# Designing a minibinder against a BACON domain-containing protein

The target is a BACON domain-containing protein.

Target sequence: MMKNMYRNDEALTIRLKMPGTGKTVTSAPIHIGQKGGIDSAVISLKHEELPALAAGKTMTLTVESSEDGDAWTELDSPKLVATGGESNGSGSGEVFMRVPLEAGPWLRLKIAAETSAGDSTAQEAVLAVKV

Starting minibinder: SRFSPEIRRKIPELLPMIREYSKLSDAEIDRLEFFVEGNYLVAEIQVGKSRRRFLEFLTRKLSLSQ

Predicted starting complex, target first:
Amino acid sequence: MMKNMYRNDEALTIRLKMPGTGKTVTSAPIHIGQKGGIDSAVISLKHEELPALAAGKTMTLTVESSEDGDAWTELDSPKLVATGGESNGSGSGEVFMRVPLEAGPWLRLKIAAETSAGDSTAQEAVLAVKV
Amino acid sequence: SRFSPEIRRKIPELLPMIREYSKLSDAEIDRLEFFVEGNYLVAEIQVGKSRRRFLEFLTRKLSLSQ
């Protein structure tokens, strides 16, 4: 039916489980509309606390953008790097910014775990766009 | 001053986004640290081990403007 003609916040939000050590994962895409950002649109990227992230090891969260949903380019921002503390683990992280001008209408979340990073697969990250 | 006048004008432009999307109190907004990182003005607050950032472009790249 035609209820989905109206935008809702869940259509512009995607969740992705943190990958296993040494792995890279990408989410399903979200469609944010016309190419390029509008001044009022805000992108957010966040991850939960990662208590098992090994000391000195990283999880890197980035956003990829596409013109057509098939060919993907990584945006310079937003980007989050979680690093395990000396006693293992990192706190949560979150970044907000206006959608970059170079962004295409499709976005997806990419997460890369350094090797030997520990098991954070119980936790998630979220990519969201608010208009 | 640590910032050029151009950068100082950017700070008020970032605050509405911070207030709308972060739910920070006025006291927490007063604790934001501002710095430049690459082509971005960054506002950051850290609570314990958790970190929140708000970014704004200092200049838009015009690589194809010719």
């Amino acid at each position: 039916m035609m209820k989905n003609m109206y935008r809702n916040d869940e259509a512009l939000t995607i969740r992705l489980k943190m990958p296993g050590t040494g792995k890279t994962v990408t989410s399903a895409p979200i469609h944010i509309g016309q190419k390029g950002g509008i001044d009022s649109a805000v992108i957010s990227l966040k991850h939960e606390e990662l208590p098992a992230l090994a000391a000195g090891k990283t999880m890197t969260l980035t956003v990829e953008s596409s013109e057509d949903g098939d060919a993907w380019t990584e945006l310079d921002s937003p980007k989050l790097v979680a690093t395990g503390g000396e006693s293992n683990g990192s706190g949560s992280g979150e970044v907000f910014m206006r959608v970059p001008l170079e962004a295409g209408p499709w976005l997806r979340l990419k997460i890369a775990a350094e090797t030997s990073a520990g098991d954070s697969t119980a936790q998630e990250a979220v990519l969201a766009v608010k208009v | 001053s640590r910032f050029s006048p151009e950068i100082r004008r950017k700070i008020p432009e970032l605050l509405p986004m911070i207030r709308e999307y972060s739910k920070l109190s006025d006291a927490e907004i007063d604790r934001l640290e501002f710095f430049v990182e690459g082509n971005y003005l960054v506002a950051e607050i850290q609570v314990g081990k958790s970190r929140r950032r708000f970014l704004e472009f200092l200049t838009r790249k015009l690589s194809l403007s010719q």

All structures and binding effects here are computed rather than measured, so they may be mistaken.

## The binder's third strand

Compare the R53A variant with the starting design, our current lead: which is predicted to bind more tightly?

Result: Neither; they look equivalent, and the lead stays. Binder R53 lies against target V95 while its backbone hydrogen-bonds to target E94 and F96. Alanine gives up the V95 contact but keeps the backbone pairing, which may be why it is tolerated. Elsewhere, binder S22 and F54 gain contacts while F57 loses some.

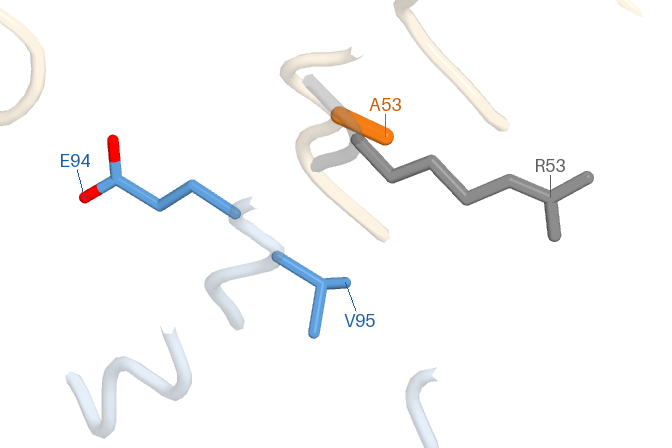
R53A beside target E94 and V95, with the old side chain gray, the new one orange and target residues blue. These views use one predicted model apiece and draw its polar contacts as dashes; some don't hold up in repeat predictions, and the text doesn't count them.

Would the R51F variant be preferred over the current lead for engaging the target?

Result: No; neither is predicted to bind better, so R51 remains. This position pairs with target S92 and E94 through its backbone, as phenylalanine also does. Neighboring binder S50 loses part of its contact with target S92, at no apparent cost.

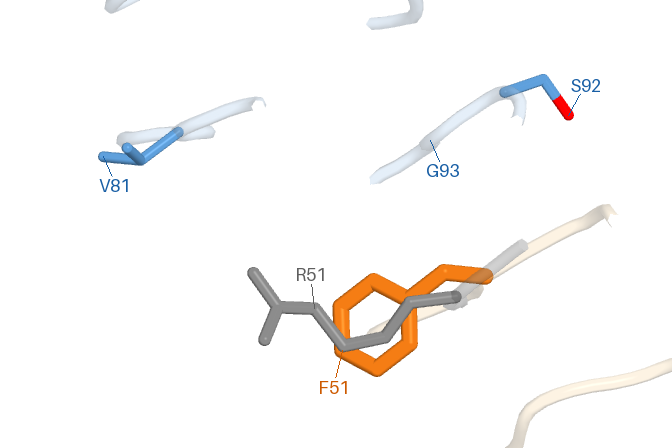
R51F near target V81, S92 and G93.

How would L55A, farther along the strand, change the interaction?

Result: It likely wouldn't change the modelled binding, and it is not adopted in this round. Alanine keeps leucine's backbone bond to target F96 and its contact with M97, and adds a backbone bond to R98. Binder Y40 also reaches target P78 and R98, but binder S50, F57 and R60 shed contacts, so gains and losses may cancel.

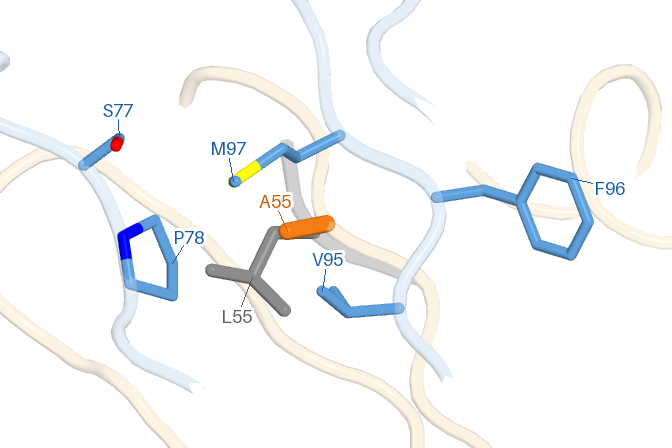
L55A among target S77, P78, V95, F96 and M97.

## The first helix

Would the E13H variant bind better or worse than the current lead?

Result: Neither; predicted binding is about the same, and E13 stays. At this position in the binder's first helix, neither glutamate nor histidine makes lasting contact with the target.

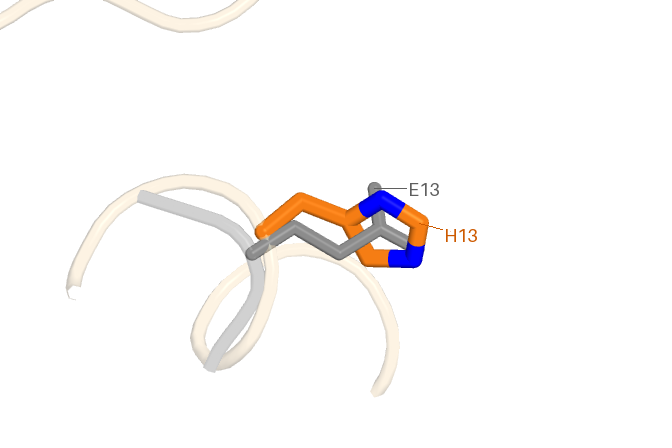
E13H, with no target residue close enough to draw.

Now compare E13Y with the current lead: which should bind more tightly?

Result: The predictions do not separate them. Even the larger tyrosine ring finds no consistent partner, suggesting that position 13 lies outside the interface. The starting design remains the lead.

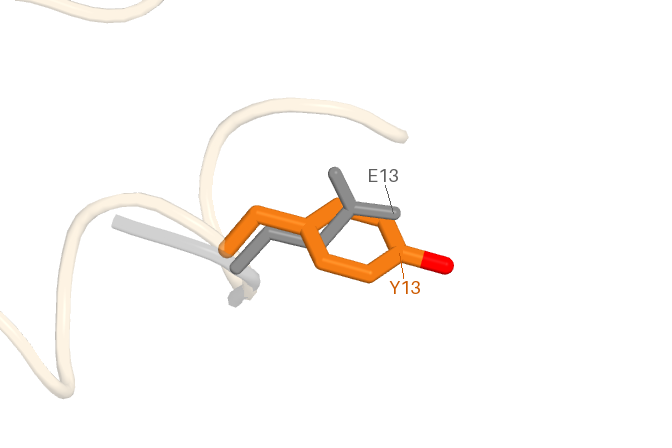
E13Y, with no target residue within drawing range.

## Along the strand, opposite target G91 to R98

Would R52L be preferred over the current lead?

Result: Yes, it is predicted to bind better, and it becomes the lead. Binder R52 rests against target E94 and forms a salt bridge with it. Leucine keeps the contact without the charge pairing, so the contacts alone do not explain the gain. Possibly the salt bridge barely repays the cost of stripping water from its charges and ordering a flexible arginine.

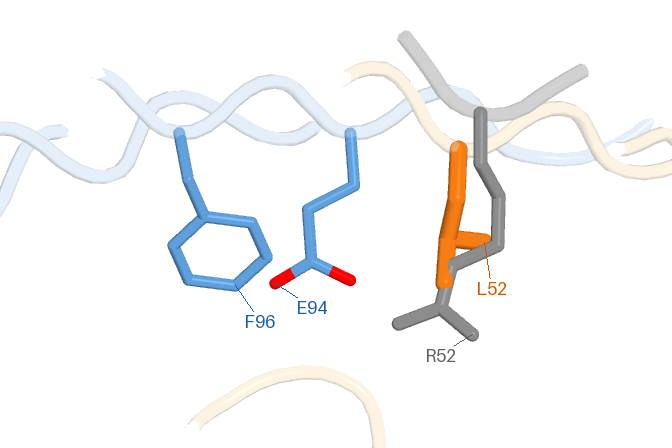
R52L beside target E94 and F96.

How would K49L/E56W change the interaction?

Result: It would greatly weaken predicted binding, and the pair is dropped. In the binder's loop, residue 49 only grazes target G91 and S92, whether lysine or leucine. On the strand, tryptophan removes the salt bridge from binder E56 to target R98 and finds no stable replacement. Binder M17 also comes away from target F96 and M97. This round alone cannot divide the damage between the substitutions.

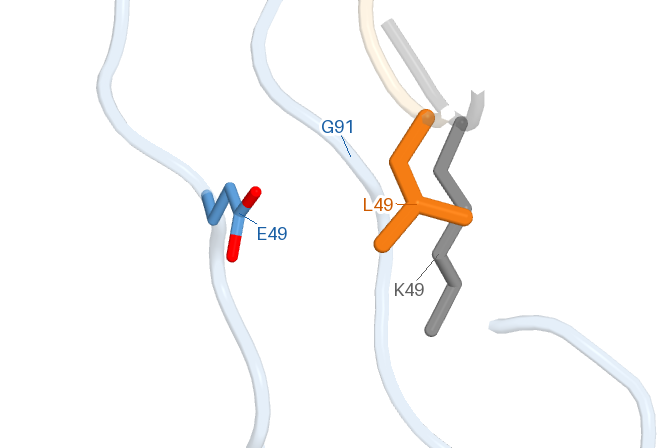
K49L near target E49 and G91.

Would E56D, which keeps the negative charge, bind better or worse than the current lead?

Result: Worse, by prediction, so the lead is unchanged. Aspartate preserves the salt bridge and lies against target R98, which binder F57 now touches too. These contacts do not account for the decline, but evidently the charge alone is no guarantee.

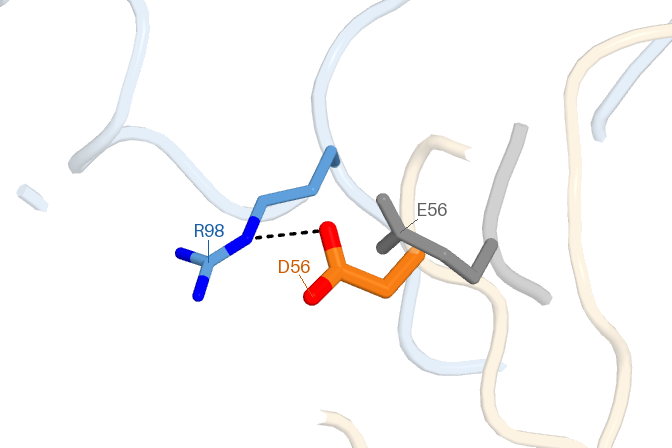
E56D beside target R98.

Between L52Y and the current lead, which is expected to bind more tightly?

Result: The lead, by a wide margin in the prediction, and L52 stays. Both side chains meet target E94, so no lost contact explains the difference. A bulky, rigid ring may fit this spot less comfortably than leucine or flexible arginine.

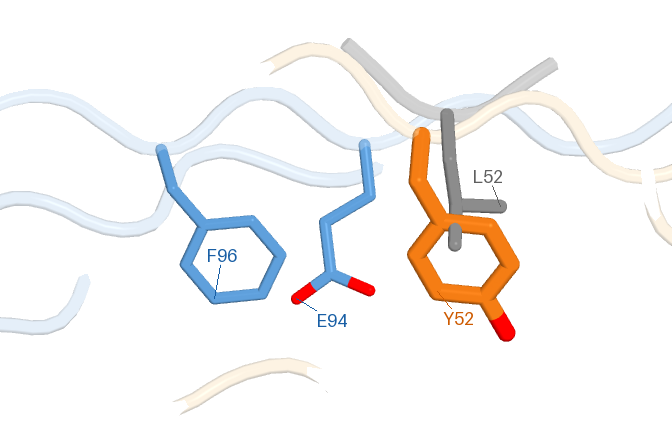
L52Y beside target E94 and F96.

Would E56W on its own be preferred over the current lead?

Result: No, the lead is predicted to bind better and is kept. Again the salt bridge to target R98 disappears and binder M17 leaves target F96 and M97; binder Y21 also loses target K130. A strand substitution thus seems able to unsettle the helix. The decline is milder than with K49L/E56W, suggesting that K49L adds a cost in that pair.

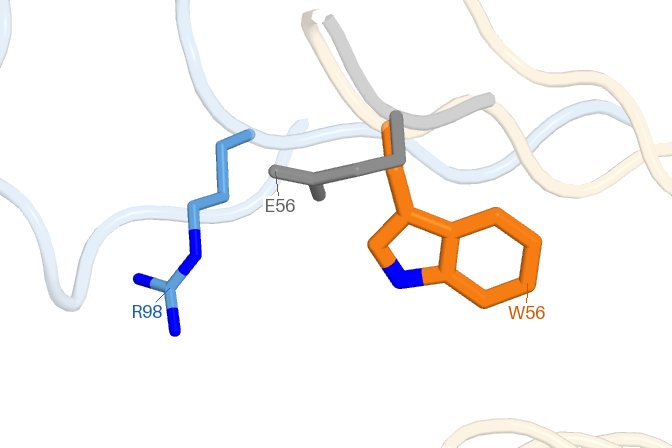
E56W beside target R98.

How would Y40M/S50D affect the interaction?

Result: Predicted binding is about the same, and neither substitution is carried forward. On the binder's second strand, Y40 touches target S77 and M97, whereas methionine retains only M97. Aspartate at binder position 50 keeps serine's hydrogen bonds to target S92 but brings a negative charge near target E49. Binder L55 gains contact with target V95. The individual effects could be small or could offset each other.

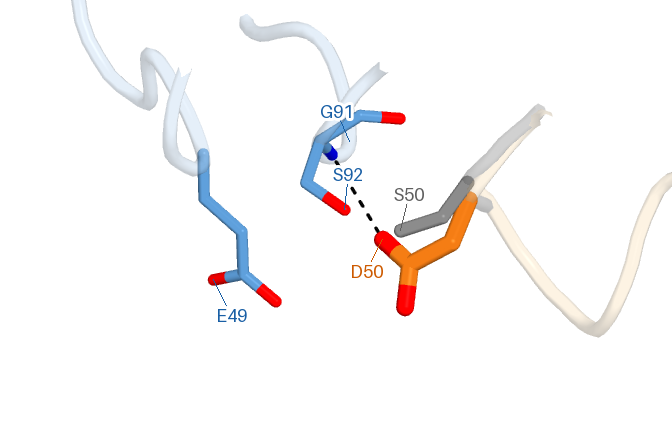
S50D near target E49, G91 and S92.

Would R53L bind better or worse than the current lead?

Result: Better, in the prediction, and the lead now carries R52L/R53L. Leucine preserves the backbone bonds to target E94 and F96 and the contact with V95. Binder E37 and Y40 reach target P78, and binder K49 pairs with the backbone of target S92 as binder S50 loosens there. Since alanine here makes no difference in the starting design, the benefit plausibly comes from giving V95 a sizeable nonpolar partner, beyond simply removing a charge.

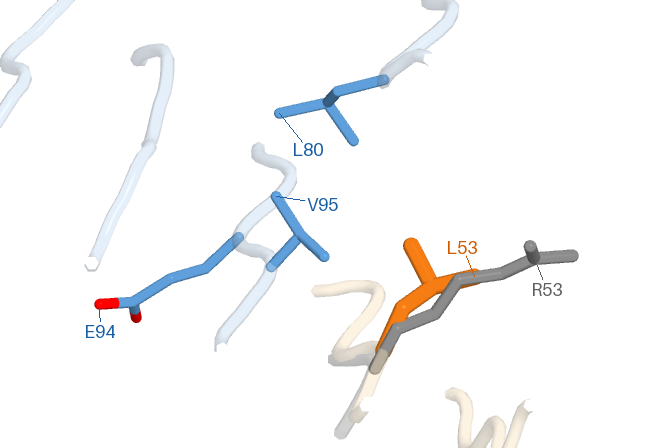
R53L near target L80, E94 and V95.

## Helix and strand around target F96 and R98

Compare M17I/Y21W with the current lead: which should hold the target more tightly?

Result: The lead, which stays; the variant's predicted binding is far worse. In the binder's helix, M17 touches target V42, F96 and M97, while Y21 touches target V42, F96 and K130. Isoleucine makes no lasting contact, tryptophan retains only F96, and binder K49 loses its backbone bond to target S92. Branched isoleucine may lack the reach, or tryptophan may be too bulky, but neither is tested alone.

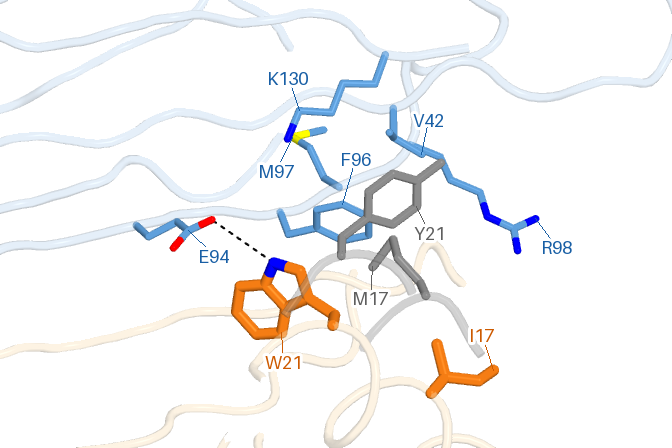
M17I/Y21W facing target V42, F96, M97 and K130.

Would F57Y be preferred for engaging the target?

Result: No; neither version has a predicted edge, and F57 is retained. In the current lead this strand residue has no persistent contact with the target, and adding a hydroxyl group creates none.

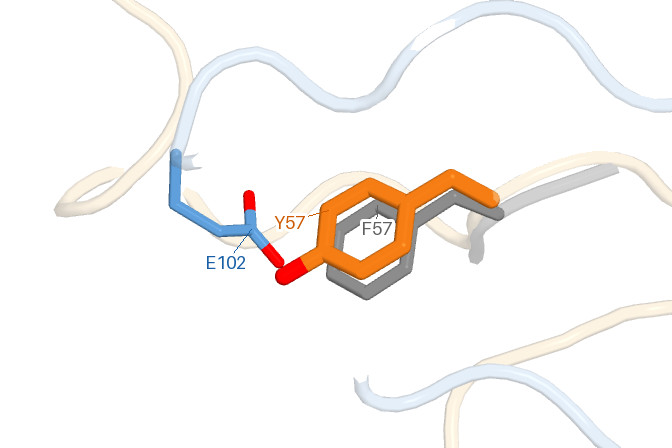
F57Y near target E102.

How would M17F change the interaction?

Result: It likely wouldn't alter computed binding, so M17 stays. Phenylalanine covers target V42, F96 and M97 as methionine does, and also reaches R98. The position seems to accept an aromatic ring, though the added contact brings no evident benefit.

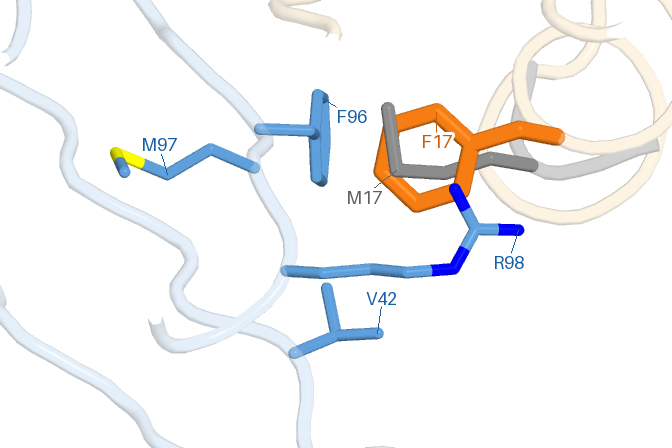
M17F among target V42, F96, M97 and R98.

Would L55A/E56D bind better or worse than the current lead?

Result: Better, according to the prediction, and both substitutions join the lead. Alanine gives up leucine's contacts with target P78 and V95, keeps M97, and extends the backbone pairing from F96 to R98. Aspartate keeps the salt bridge and nestles against R98. Binder Y40 now hydrogen-bonds to the backbone of target R98, and binder F57 meets target R98 and V99, although binder M17 loses target V42 and M97.

Recall that L55A alone is neutral and E56D alone is unfavorable. Perhaps the smaller residue 55 lets the strand settle closer, where a shorter acid fits. Those single substitutions are made on earlier leads, however, so the leucines at 52 and 53 may also matter.

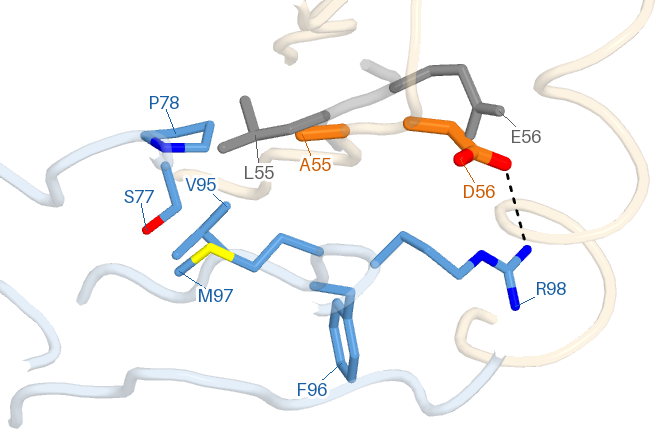
L55A/E56D near target P78, V95, F96, M97 and R98.

Set Y21Q beside the current lead: which is expected to bind more tightly?

Result: Neither; they are modelled as equivalent, and Y21 remains. Glutamine loses tyrosine's contact with target V42 but still lies along F96 and K130. An aromatic ring therefore appears optional at this helix position.

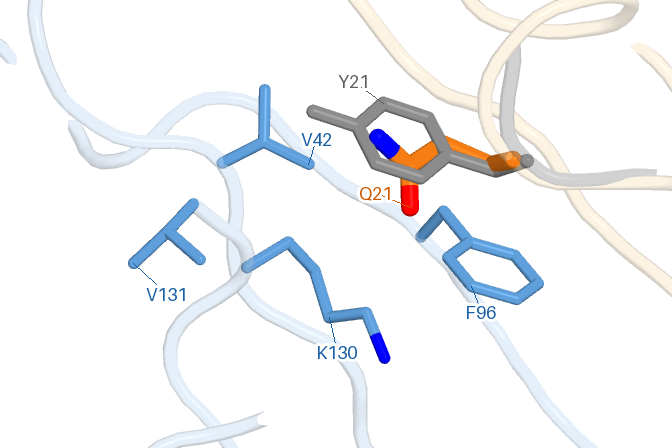
Y21Q near target V42, F96 and K130.

Would S50T/D56Q be preferred over the current lead?

Result: No, the lead has better predicted binding and is kept. Threonine, like serine, hydrogen-bonds to target S92. Neutral glutamine loses the salt bridge and only brushes target R98. Binder R60 gains a salt bridge to target D39 and contact with L101, apparently without making up the difference. The loss at R98 is the likelier cause, though this round does not isolate it.

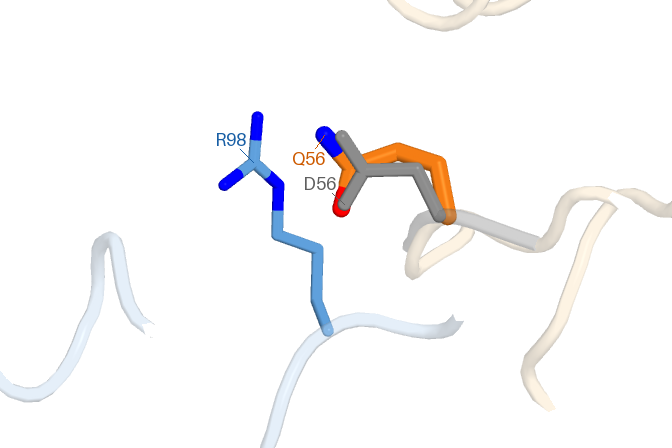
D56Q beside target R98.

## The whole interface

The best design overall carries R52L/R53L/L55A/E56D. It is predicted to bind far better than the starting design, and its interface is modelled with confidence.

Final sequence: SRFSPEIRRKIPELLPMIREYSKLSDAEIDRLEFFVEGNYLVAEIQVGKSRLLFADFLTRKLSLSQ

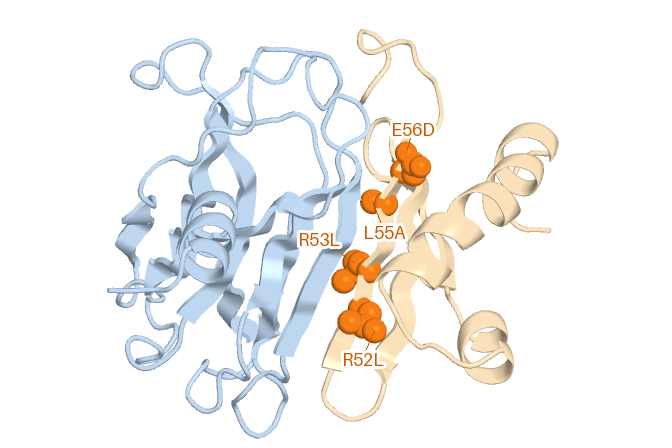
The final complex, with the target pale blue, the binder pale orange and the side chains of R52L/R53L/L55A/E56D as orange spheres.

So what does this target want? The predictions favor a binder strand whose backbone pairs with target S92, E94, F96 and R98, here through binder positions 51, 53 and 55, helped by loop residue 49. Along that strand they favor leucine at 52, leucine at 53 against target V95, and an acid at 56 facing target R98. Aspartate is favored there only in the design that also has alanine at 55.

Around the strand, binder M17, Y21 and F54 gather on target F96, binder E37 and Y40 meet target P78, and binder F57 covers target R98 to P100. The helix allows some freedom, accepting phenylalanine at 17 or glutamine at 21, both of which preserve contact with F96. Position 13 appears to matter little.

The predictions argue against tyrosine at binder position 52, tryptophan at 56 (especially with K49L), and the pairs M17I/Y21W and S50T/D56Q. They also favor judging neighbors together, since a substitution that disappoints in one design can belong to an improvement in another.